Scientist: The target is a tryptophan repeat gene family protein, with the sequence MNKNEIIINELINSKLNNWNEISSQDLSEEFMDKYQDILDWKYISVYQNLSESFSEKYQDKLNWKIICKFQELPESFVNKYKNELNLFTK
The starting antibody Fv, numbered sequentially along each chain, is VH: EVQLLESGGGLVQPGGSLRLSCAASGFNIGDDLMMWVRQAPGKGLEWVSGIDDDIDFIVYADSVKGRFTISRDNSKNTLYLQMNSLRAEDTAVYYCAYYRIRSRGRIERNIWGQGTMVTVSS VL: DIQMTQSPSTLSASVGDRVTITCRASQSRGNLLAWYQQKPGKAPKLLIYKASNLDSGVPSRFSGSGSGTEFTLTISSLQPDDFATYYCQQYTMTSTFGQGTKVEIK

Folding the sequences together gives this model.
């Protein structure tokens, strides 16, 4: 658990949280997995580094238009999600 | 000729309100990213707000949250900034900027207006 | 919130000098960093996007590098038209400008 996640867990325990702002912080995949149903996946799609396995697991929660617009994507990832990425290129 | 033209600046007392307009000509602003950026006299650039309807996104700098509202009217090809509860610290030239952003963050086009001066003073 | 810190704040240089300006981000938000040139009384002009990509029509003496938290703008041989203030900007969902670097004639 990184430094930001330790602080965020304290906020959650005190019920003082803004999930949009939390979703923009440096988060681990473990943390995103734990809080998947409350995190803002638009912000995750902009800010978080997305492994191929994480992206596959959460492909239905990810915003593919945002990913296409803002992420540097490895070639293997592009090949795997080519159809989703092409739906948002004009 | 493509152009952004800001208007609506002026002198206002603290606590007052102004509405800025940014009219585009020679191109359509569409759903693309647009921003308001301000510059106090002799100071640097400060981002104020952004709107990107392609991804359904509106965001504000902390210094203006709750006081300023960004909006877009595509039928008039115009961006707006409603500024309420104005403070002396809001005194600046206000620029609008347009970004056509393509995949992987490539900026295909960036257009700025010439700015409109807002002065908040007693 | 991300903070962008430029250095130096002011730089005195002569025509022909190699000029380097740095921009440091408080958090890594990838490489979506732009550089702008601004002259007095004028709007900013985009020079570089994505840390290293020259905008169309920008002279090749301008270059950018870096990723993560540290970025540089380099002017390989300063020209009279290059005396101006330069800003970095991170341009994701939120945007932040550096405080600027003024390049003045020595």
């Amino acid at each position: 658990m990184n430094k930001n996640e330790i602080i965020i867990n304290e906020l959650i325990n005190s019920k003082l949280n803004n999930w949009n702002e939390i979703s923009s912080q440096d988060l681990s995949e473990e943390f995103m997995d734990k809080y998947q149903d409350i995190l803002d996946w638009k912000y995750i799609s902009v800010y978080q580094n997305l492994s191929e396995s994480f992206s596959e697991k959460y492909q239905d929660k990810l915003n593919w238009k945002i990913i296409c617009k803002f992420q540097e994507l490895p070639e293997s990832f592009v090949n795997k999600y080519k159809n989703e990425l092409n739906l948002f290129t004009k | 000729e493509v152009q952004l033209l800001e208007s609506g600046g002026g002198l206002v007392q603290p606590g007052g309100s102004l509405r800025l307009s940014c009219a585009a000509s020679g191109f359509n602003i569409g759903d693309d990213l647009m921003m308001w950026v301000r510059q106090a006299p002799g100071k640097g650039l400060e981002w104020v707000s952004g709107i990107d309807d392609d991804i359904d996104f509106i965001v504000y700098a902390d210094s203006v949250k709750g006081r300023f509202t960004i909006s877009r009217d595509n039928s008039k090809n115009t961006l707006y900034l409603q500024m309420n509860s104005l403070r002396a610290e809001d005194t600046a030239v206000y620029y609008c900027a347009y970004y056509r952003i393509r995949s992987r963050g490539r900026i295909e086009r960036n257009i700025w207006g010439q700015g409109t001066m807002v002065t908040v003073s007693s | 919130d991300i903070q962008m810190t430029q250095s130096p704040s002011t730089l005195s240089a002569s025509v022909g000098d190699r000029v380097t300006i740095t921009c440091r981000a408080s958090q890594s938000r990838g490489n979506l960093l732009a550089w702008y040139q601004q002259k007095p009384g004028k709007a900013p002009k985009l020079l570089i996007y994505k840390a290293s990509n020259l905008d169309s029509g920008v002279p090749s003496r301008f270059s950018g590098s870096g990723s993560g938290t540290e970025f540089t703008l380099t002017i390989s041989s300063l020209q009279p038209d290059d005396f101006a203030t330069y800003y970095c900007q991170q341009y994701t969902m939120t945007s932040t400008f550096g405080q600027g670097t003024k390049v003045e004639i020595k």
How does it sit?

Colleague: Heavy CDR-H2 aspartates pair with target K65 and K69, while CDR-H3 hydrogen-bonds backbone to backbone with target C68 and K69. The light chain lies against target V46, Y47 and F70. All structures and binding effects here come from prediction, not laboratory measurement.

Scientist: Round one is heavy D54F with light R29G/L32G/T92H. D54 salt-bridges target K65 and K69, R29 contacts S24 and Y47, L32 rests on F70, and T92 grazes V46, Y47 and F70. I can only afford variants that improve binding. Does this qualify?

Colleague: It doesn't; predicted binding falls, and no reliable pose emerges. Phenylalanine cannot pair with lysines and the glycines remove packing surface, though the blame can't be divided.

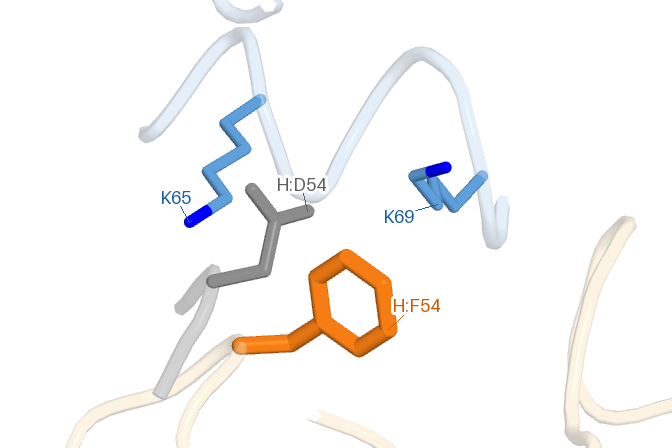
Heavy D54F beside target K65 and K69, with the old side chain gray, the new one orange and target residues blue. Here and below, any dashes link polar atoms that lie close in one sampled model; only those that persist from model to model count as bonds in the text.

Scientist: Next is heavy I101K with light R29H/L32I. I101 lies against target K69, R29 against Y47 and L32 against F70. Should I expect binding to hold or change?

Colleague: Expect a change for the worse, again with an uncertain pose. Placing lysine beside target K69 may cause repulsion.

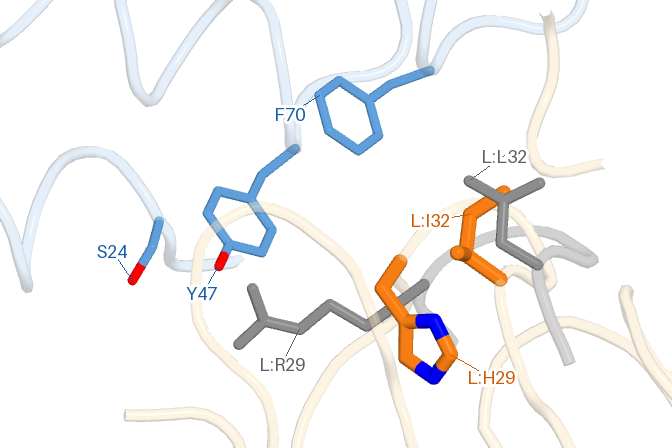
Light R29H/L32I with target S24, Y47 and F70.

Scientist: Take heavy D54I with light Y91F/T94G. D54 holds the two target lysines, Y91 brushes F70, and T94 hydrogen-bonds to Y47. Does this bind more tightly than the reference, our best design so far?

Colleague: No, predicted binding is weaker, with no dependable placement. Isoleucine lacks the charge and glycine the hydroxyl that served those contacts, so either could matter.

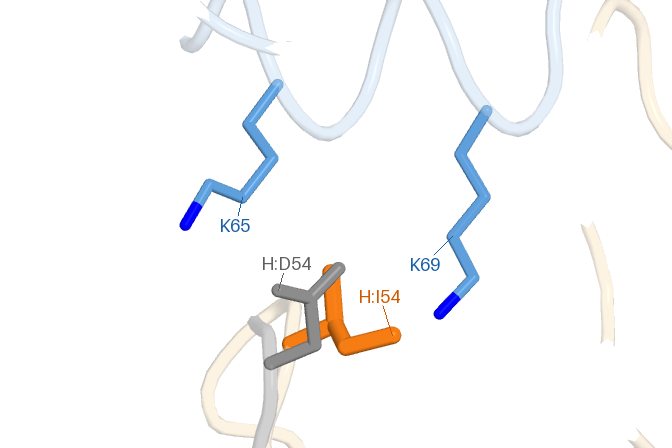
Heavy D54I, laid onto the reference pose, with target K65 and K69.

Scientist: Heavy I55 packs against target K65, I66 and F70, and heavy R104 bonds through its backbone to C68 and K69. Which way would I55V/R104K move binding?

Colleague: It stays about level in the prediction, so we keep the reference. Valine loses F70, while lysine retains both backbone bonds and touches E72. Such bonds need no particular side chain, which may explain the tolerance.

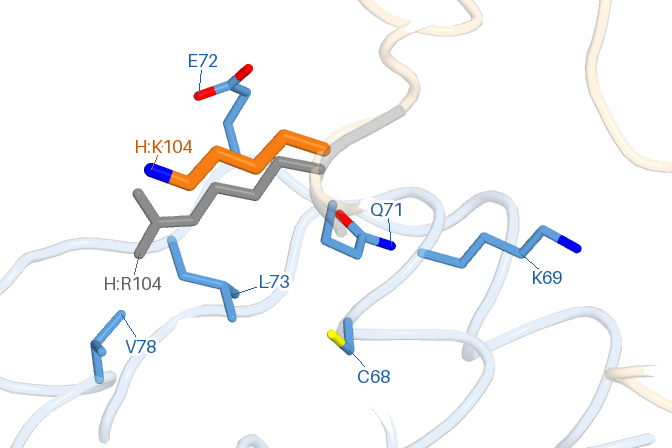
Heavy R104K with target C68, K69 and E72.

Scientist: Now heavy F57M with light G30N/T94S/S95A. Only T94 has a steady contact, its hydrogen bonding to target Y47. Summarise the consequence.

Colleague: Enhanced predicted binding, making this the reference. M57 settles against target K42, Y43 and V46, S94 still bonds to Y47, N30 skims F70 and E72, and A95 makes no lasting contact. Light N31 gains a bond to E72 as light K50 loses its salt bridge there. Flexible methionine may fit that largely nonpolar patch better, though it isn't tested alone.

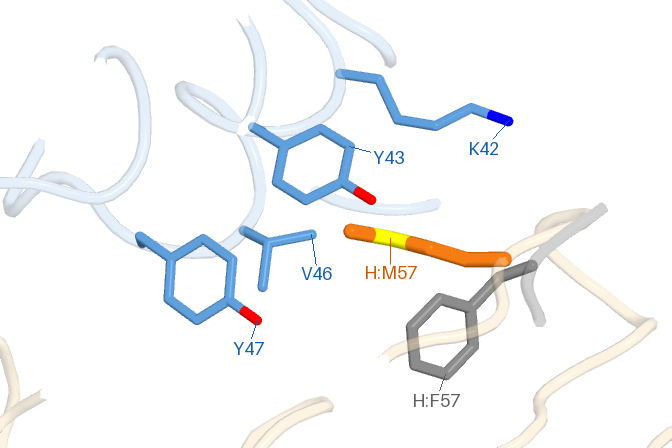
Heavy F57M with target K42, Y43, V46 and Y47.

Scientist: Heavy D52 salt-bridges target K69, and light R29 leans on Y47. Is the effect of heavy D52F with light R29Y positive, negative or null?

Colleague: Negative for predicted affinity. F52 lies against K69 and F70, while Y29 finds no steady partner. The added packing apparently cannot repay the lost charge pair and Y47 contact.

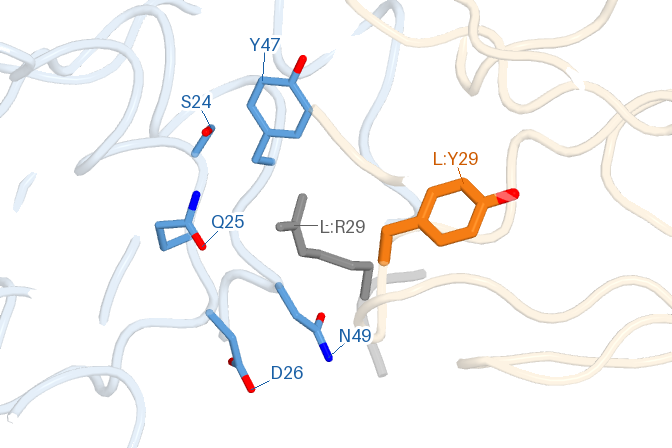
Light R29Y with target S24, D26 and Y47.

Scientist: Consider heavy D56S/R104T with light R29D. D56 and R104 make backbone bonds to target K42 and C68 respectively, and R29 touches Y47. Does this earn a place in my budget?

Colleague: No, computed binding goes down. Both backbone bonds survive, but D29 leaves Y47 and only grazes N49, and light N31 and L32 lose E72. Reversing the charge near target D26 may contribute.

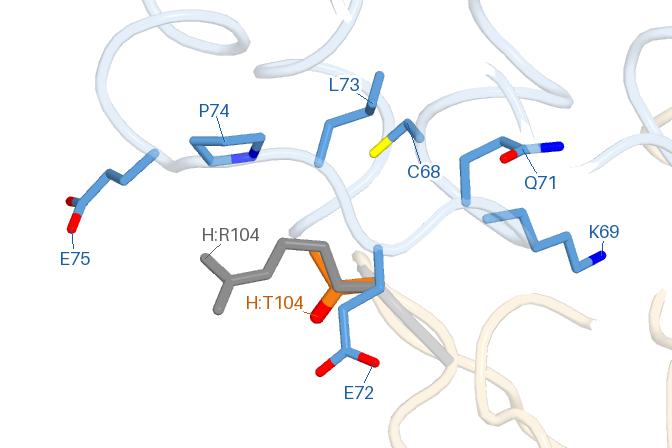
Heavy R104T with target C68, K69 and E72.

Scientist: Heavy R102 brushes target K69 and K90, and light M93 packs against V46. Would heavy R102G with light M93I leave binding intact?

Colleague: It changes it for the better in the prediction, and both carry forward. G102 still skims K69, I93 lightly touches V46, Y47 and F70, and light T92 now packs against V46. Removing a positive charge near lysines could help, as could isoleucine reshaping CDR-L3; the contacts don't settle it.

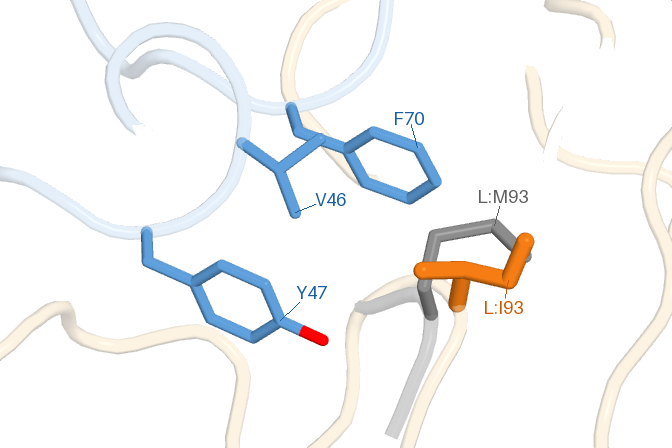
Light M93I with target V46, Y47 and F70.

Scientist: Next, heavy D56N with light R29Y/N31W/L32M. D56 bonds to target K42, R29 contacts S24, Y47 and N49, N31 bonds to E72, and L32 covers F70 and E72. Is binding tighter than the reference?

Colleague: No, it is modelled as weaker. N56 and M32 preserve their contacts, Y29 rests on D26, W31 rests on Y47, and light K50 regains its E72 salt bridge. The aromatic rings may be poor replacements for the lost hydrogen bonds.

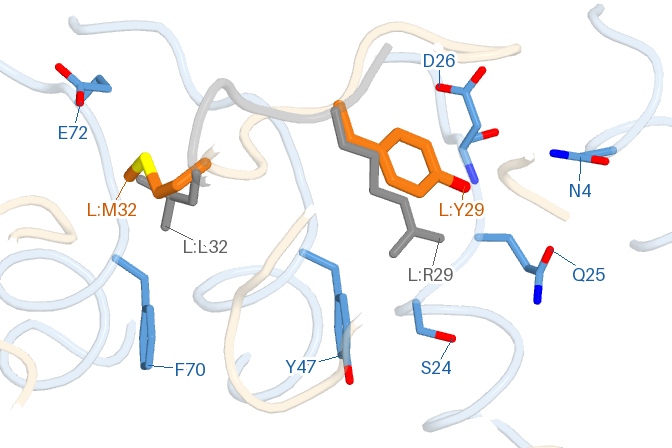
Light R29Y/L32M with target D26, Y47, F70 and E72.

Scientist: Heavy I55 contacts target K42, K65 and I66, M57 covers K42, Y43 and V46, and G105 bonds to K69's backbone. Where does heavy I55D/M57D/G105Y take binding?

Colleague: Sharply downward in the prediction, leaving no credible pose. Despite the nearby lysines, these aspartates probably face too much nonpolar surface, and tyrosine may crowd the backbone pairing.

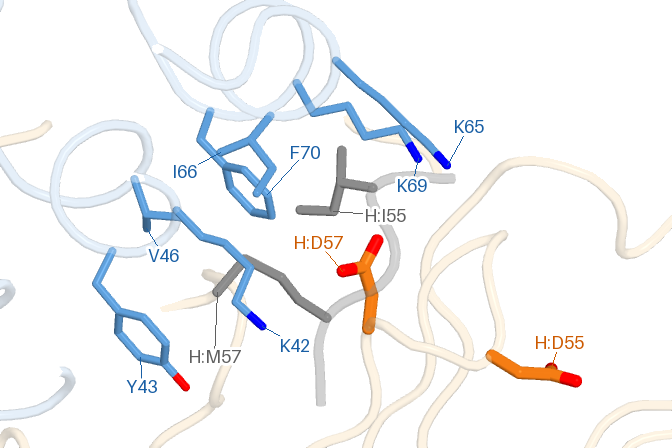
Heavy I55D/M57D with target K42, Y43, V46, K65 and I66.

Scientist: Then heavy R109K with light N31I/D55Q. N31 has a backbone bond to target E72; the others have no steady contact. What is the consequence?

Colleague: Stronger predicted binding, giving a new reference. None of the new residues holds the target, but light Q27 gains bonds to Q25 and D26, and light N30 to V46's backbone. CDR-L1 may be settling differently, an indirect effect I can't assign to one substitution.

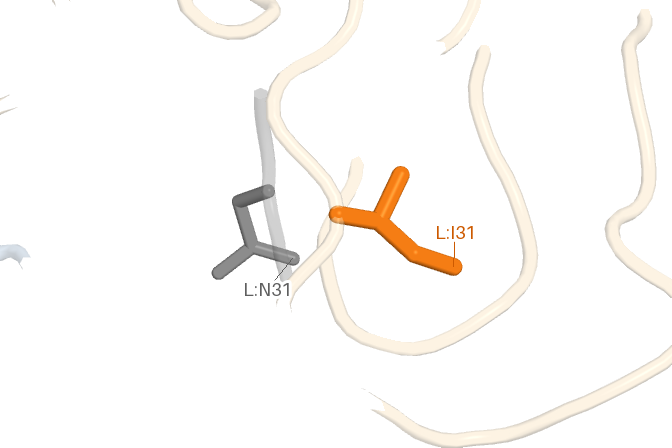
Light N31I, with the old binder laid onto the new pose and no target residue close enough to draw.

Scientist: Take heavy I101E with light S28Y/R29V/N30V. I101 packs against target K69 and F70, S28 grazes D26 and N49, R29 holds S24 and Y47, and N30 bonds to V46, Y47, N49 and F70. Positive, negative or null?

Colleague: Strongly negative as computed, with no trustworthy pose. Valines cannot make the side-chain hydrogen bonds of R29 and N30. Both charges have now appeared at heavy 101 in poorer variants, hinting that it prefers nonpolar packing.

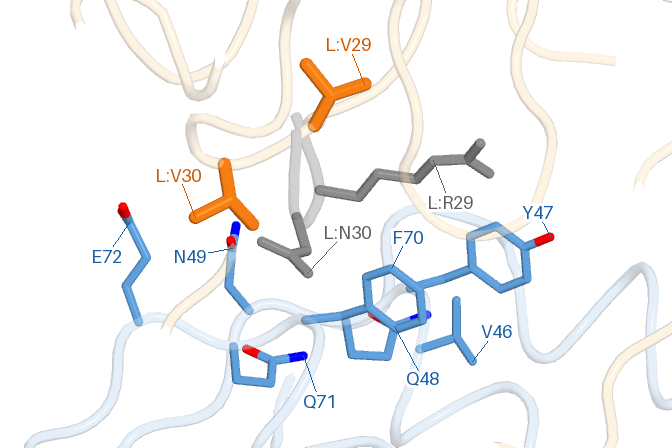
Light R29V/N30V, laid onto the reference pose, with target V46, Y47, N49 and F70.

Scientist: Now heavy M57D with light S28N/T92Y/S94F. M57 covers target K42, Y43 and V46, S28 brushes D26 and N49, T92 touches V46 and F70, and S94 bonds to Y47. Is this worth my budget?

Colleague: No, predicted binding drops steeply. N28 grazes D26, Y92 adds a bond to Y47, and F94 spreads across N20, S24, Y43 and Y47. But D57 keeps only Y43, and heavy D56 loses K42. Charge at heavy 57 again looks costly, even with more contacts elsewhere.

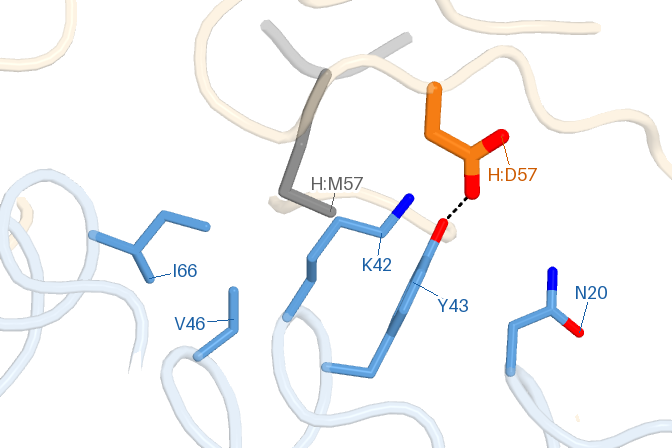
Heavy M57D with target K42, Y43 and V46.

Scientist: Heavy G102 skims target K69, and heavy R104 contacts C68, E72 and L73. Would G102R/R104G change binding?

Colleague: It should remain essentially intact, and the reference stands. R102 brushes K69 and K90, while G104 keeps just the C68 backbone bond. Unless the effects cancel, neither arginine matters much, which points tentatively to light I93 for round eight's gain.

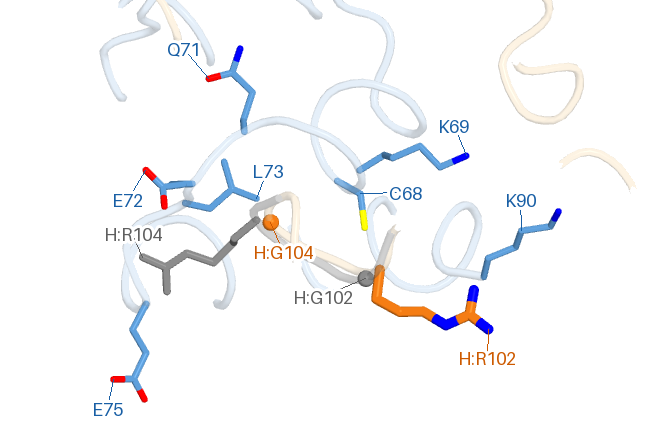
Heavy G102R/R104G with target C68, K69, E72 and K90.

Scientist: Heavy M57F/G102R with light I93M/S94T restores starting residues. M57 covers target K42, Y43 and V46, G102 skims K69, I93 touches V46, and S94 bonds to Y47. Does it bind more tightly?

Colleague: No, the prediction is weaker binding. F57 misses V46 and T94 only grazes Y47, while M93 keeps V46 and R102 brushes K69 and K90. A looser fit around V46 and Y47 is a plausible cause.

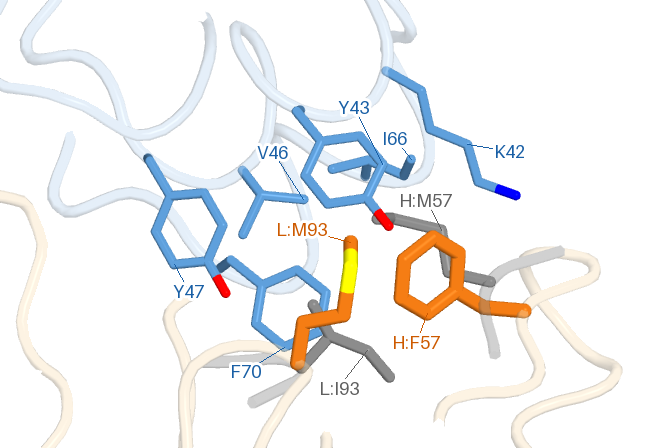
Heavy M57F and light I93M with target Y43, V46 and Y47.

Scientist: Consider heavy D54E/G105P with light R29S. D54 bridges target K65 and K69, G105 bonds to K69's backbone, and R29 holds S24 and Y47. Which way does binding move?

Colleague: Downward, by prediction. E54 keeps only K69, and S29 trades its partners for a bond to D26. P105 packs along K69 through E72 but loses the backbone bond, perhaps because proline has no amide hydrogen. Any of these losses could contribute.

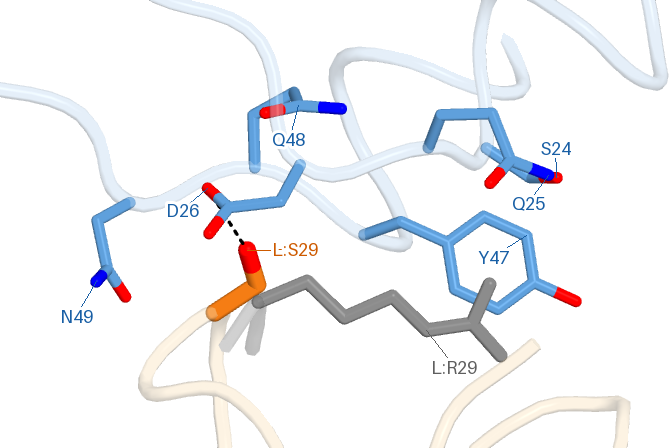
Light R29S with target S24, D26 and Y47.

Scientist: Which design is best overall?

Colleague: The one from round eleven, carrying heavy F57M/R102G/R109K and light G30N/N31I/D55Q/M93I/T94S/S95A. It is predicted to bind far better than the start, with moderate confidence in its interface. Its sequence is VH: EVQLLESGGGLVQPGGSLRLSCAASGFNIGDDLMMWVRQAPGKGLEWVSGIDDDIDMIVYADSVKGRFTISRDNSKNTLYLQMNSLRAEDTAVYYCAYYRIGSRGRIEKNIWGQGTMVTVSS VL: DIQMTQSPSTLSASVGDRVTITCRASQSRNILLAWYQQKPGKAPKLLIYKASNLQSGVPSRFSGSGSGTEFTLTISSLQPDDFATYYCQQYTISATFGQGTKVEIK

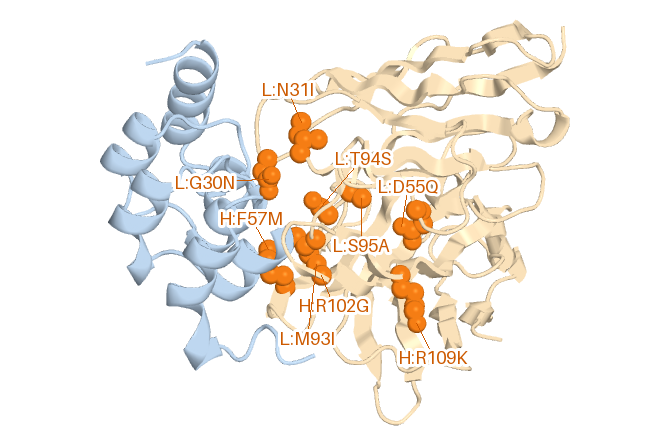
The final complex, with the target pale blue, the binder pale orange and side chains that differ from the start as orange spheres.

Scientist: What does this target want from a binder?

Colleague: The predictions favor aspartates at heavy 52 and 54 for target K65 and K69, and nonpolar side chains at heavy 55, 57 and 101, notably methionine against target K42, Y43 and V46. Glycine suits the backbone pairing at heavy 105, while heavy 104 appears more tolerant.

On the light chain, they favor R29 and N30 hydrogen-bonding to the target backbone, L32, T92 and I93 covering target V46 and F70, and S94 offering a small hydroxyl to Y47.

Since substitutions always came in groups, individual preferences remain inferences. Still, the predictions argue against replacing light R29 or heavy D54, putting charges at heavy 55, 57 or 101, and trading salt bridges or hydrogen bonds for aromatic bulk.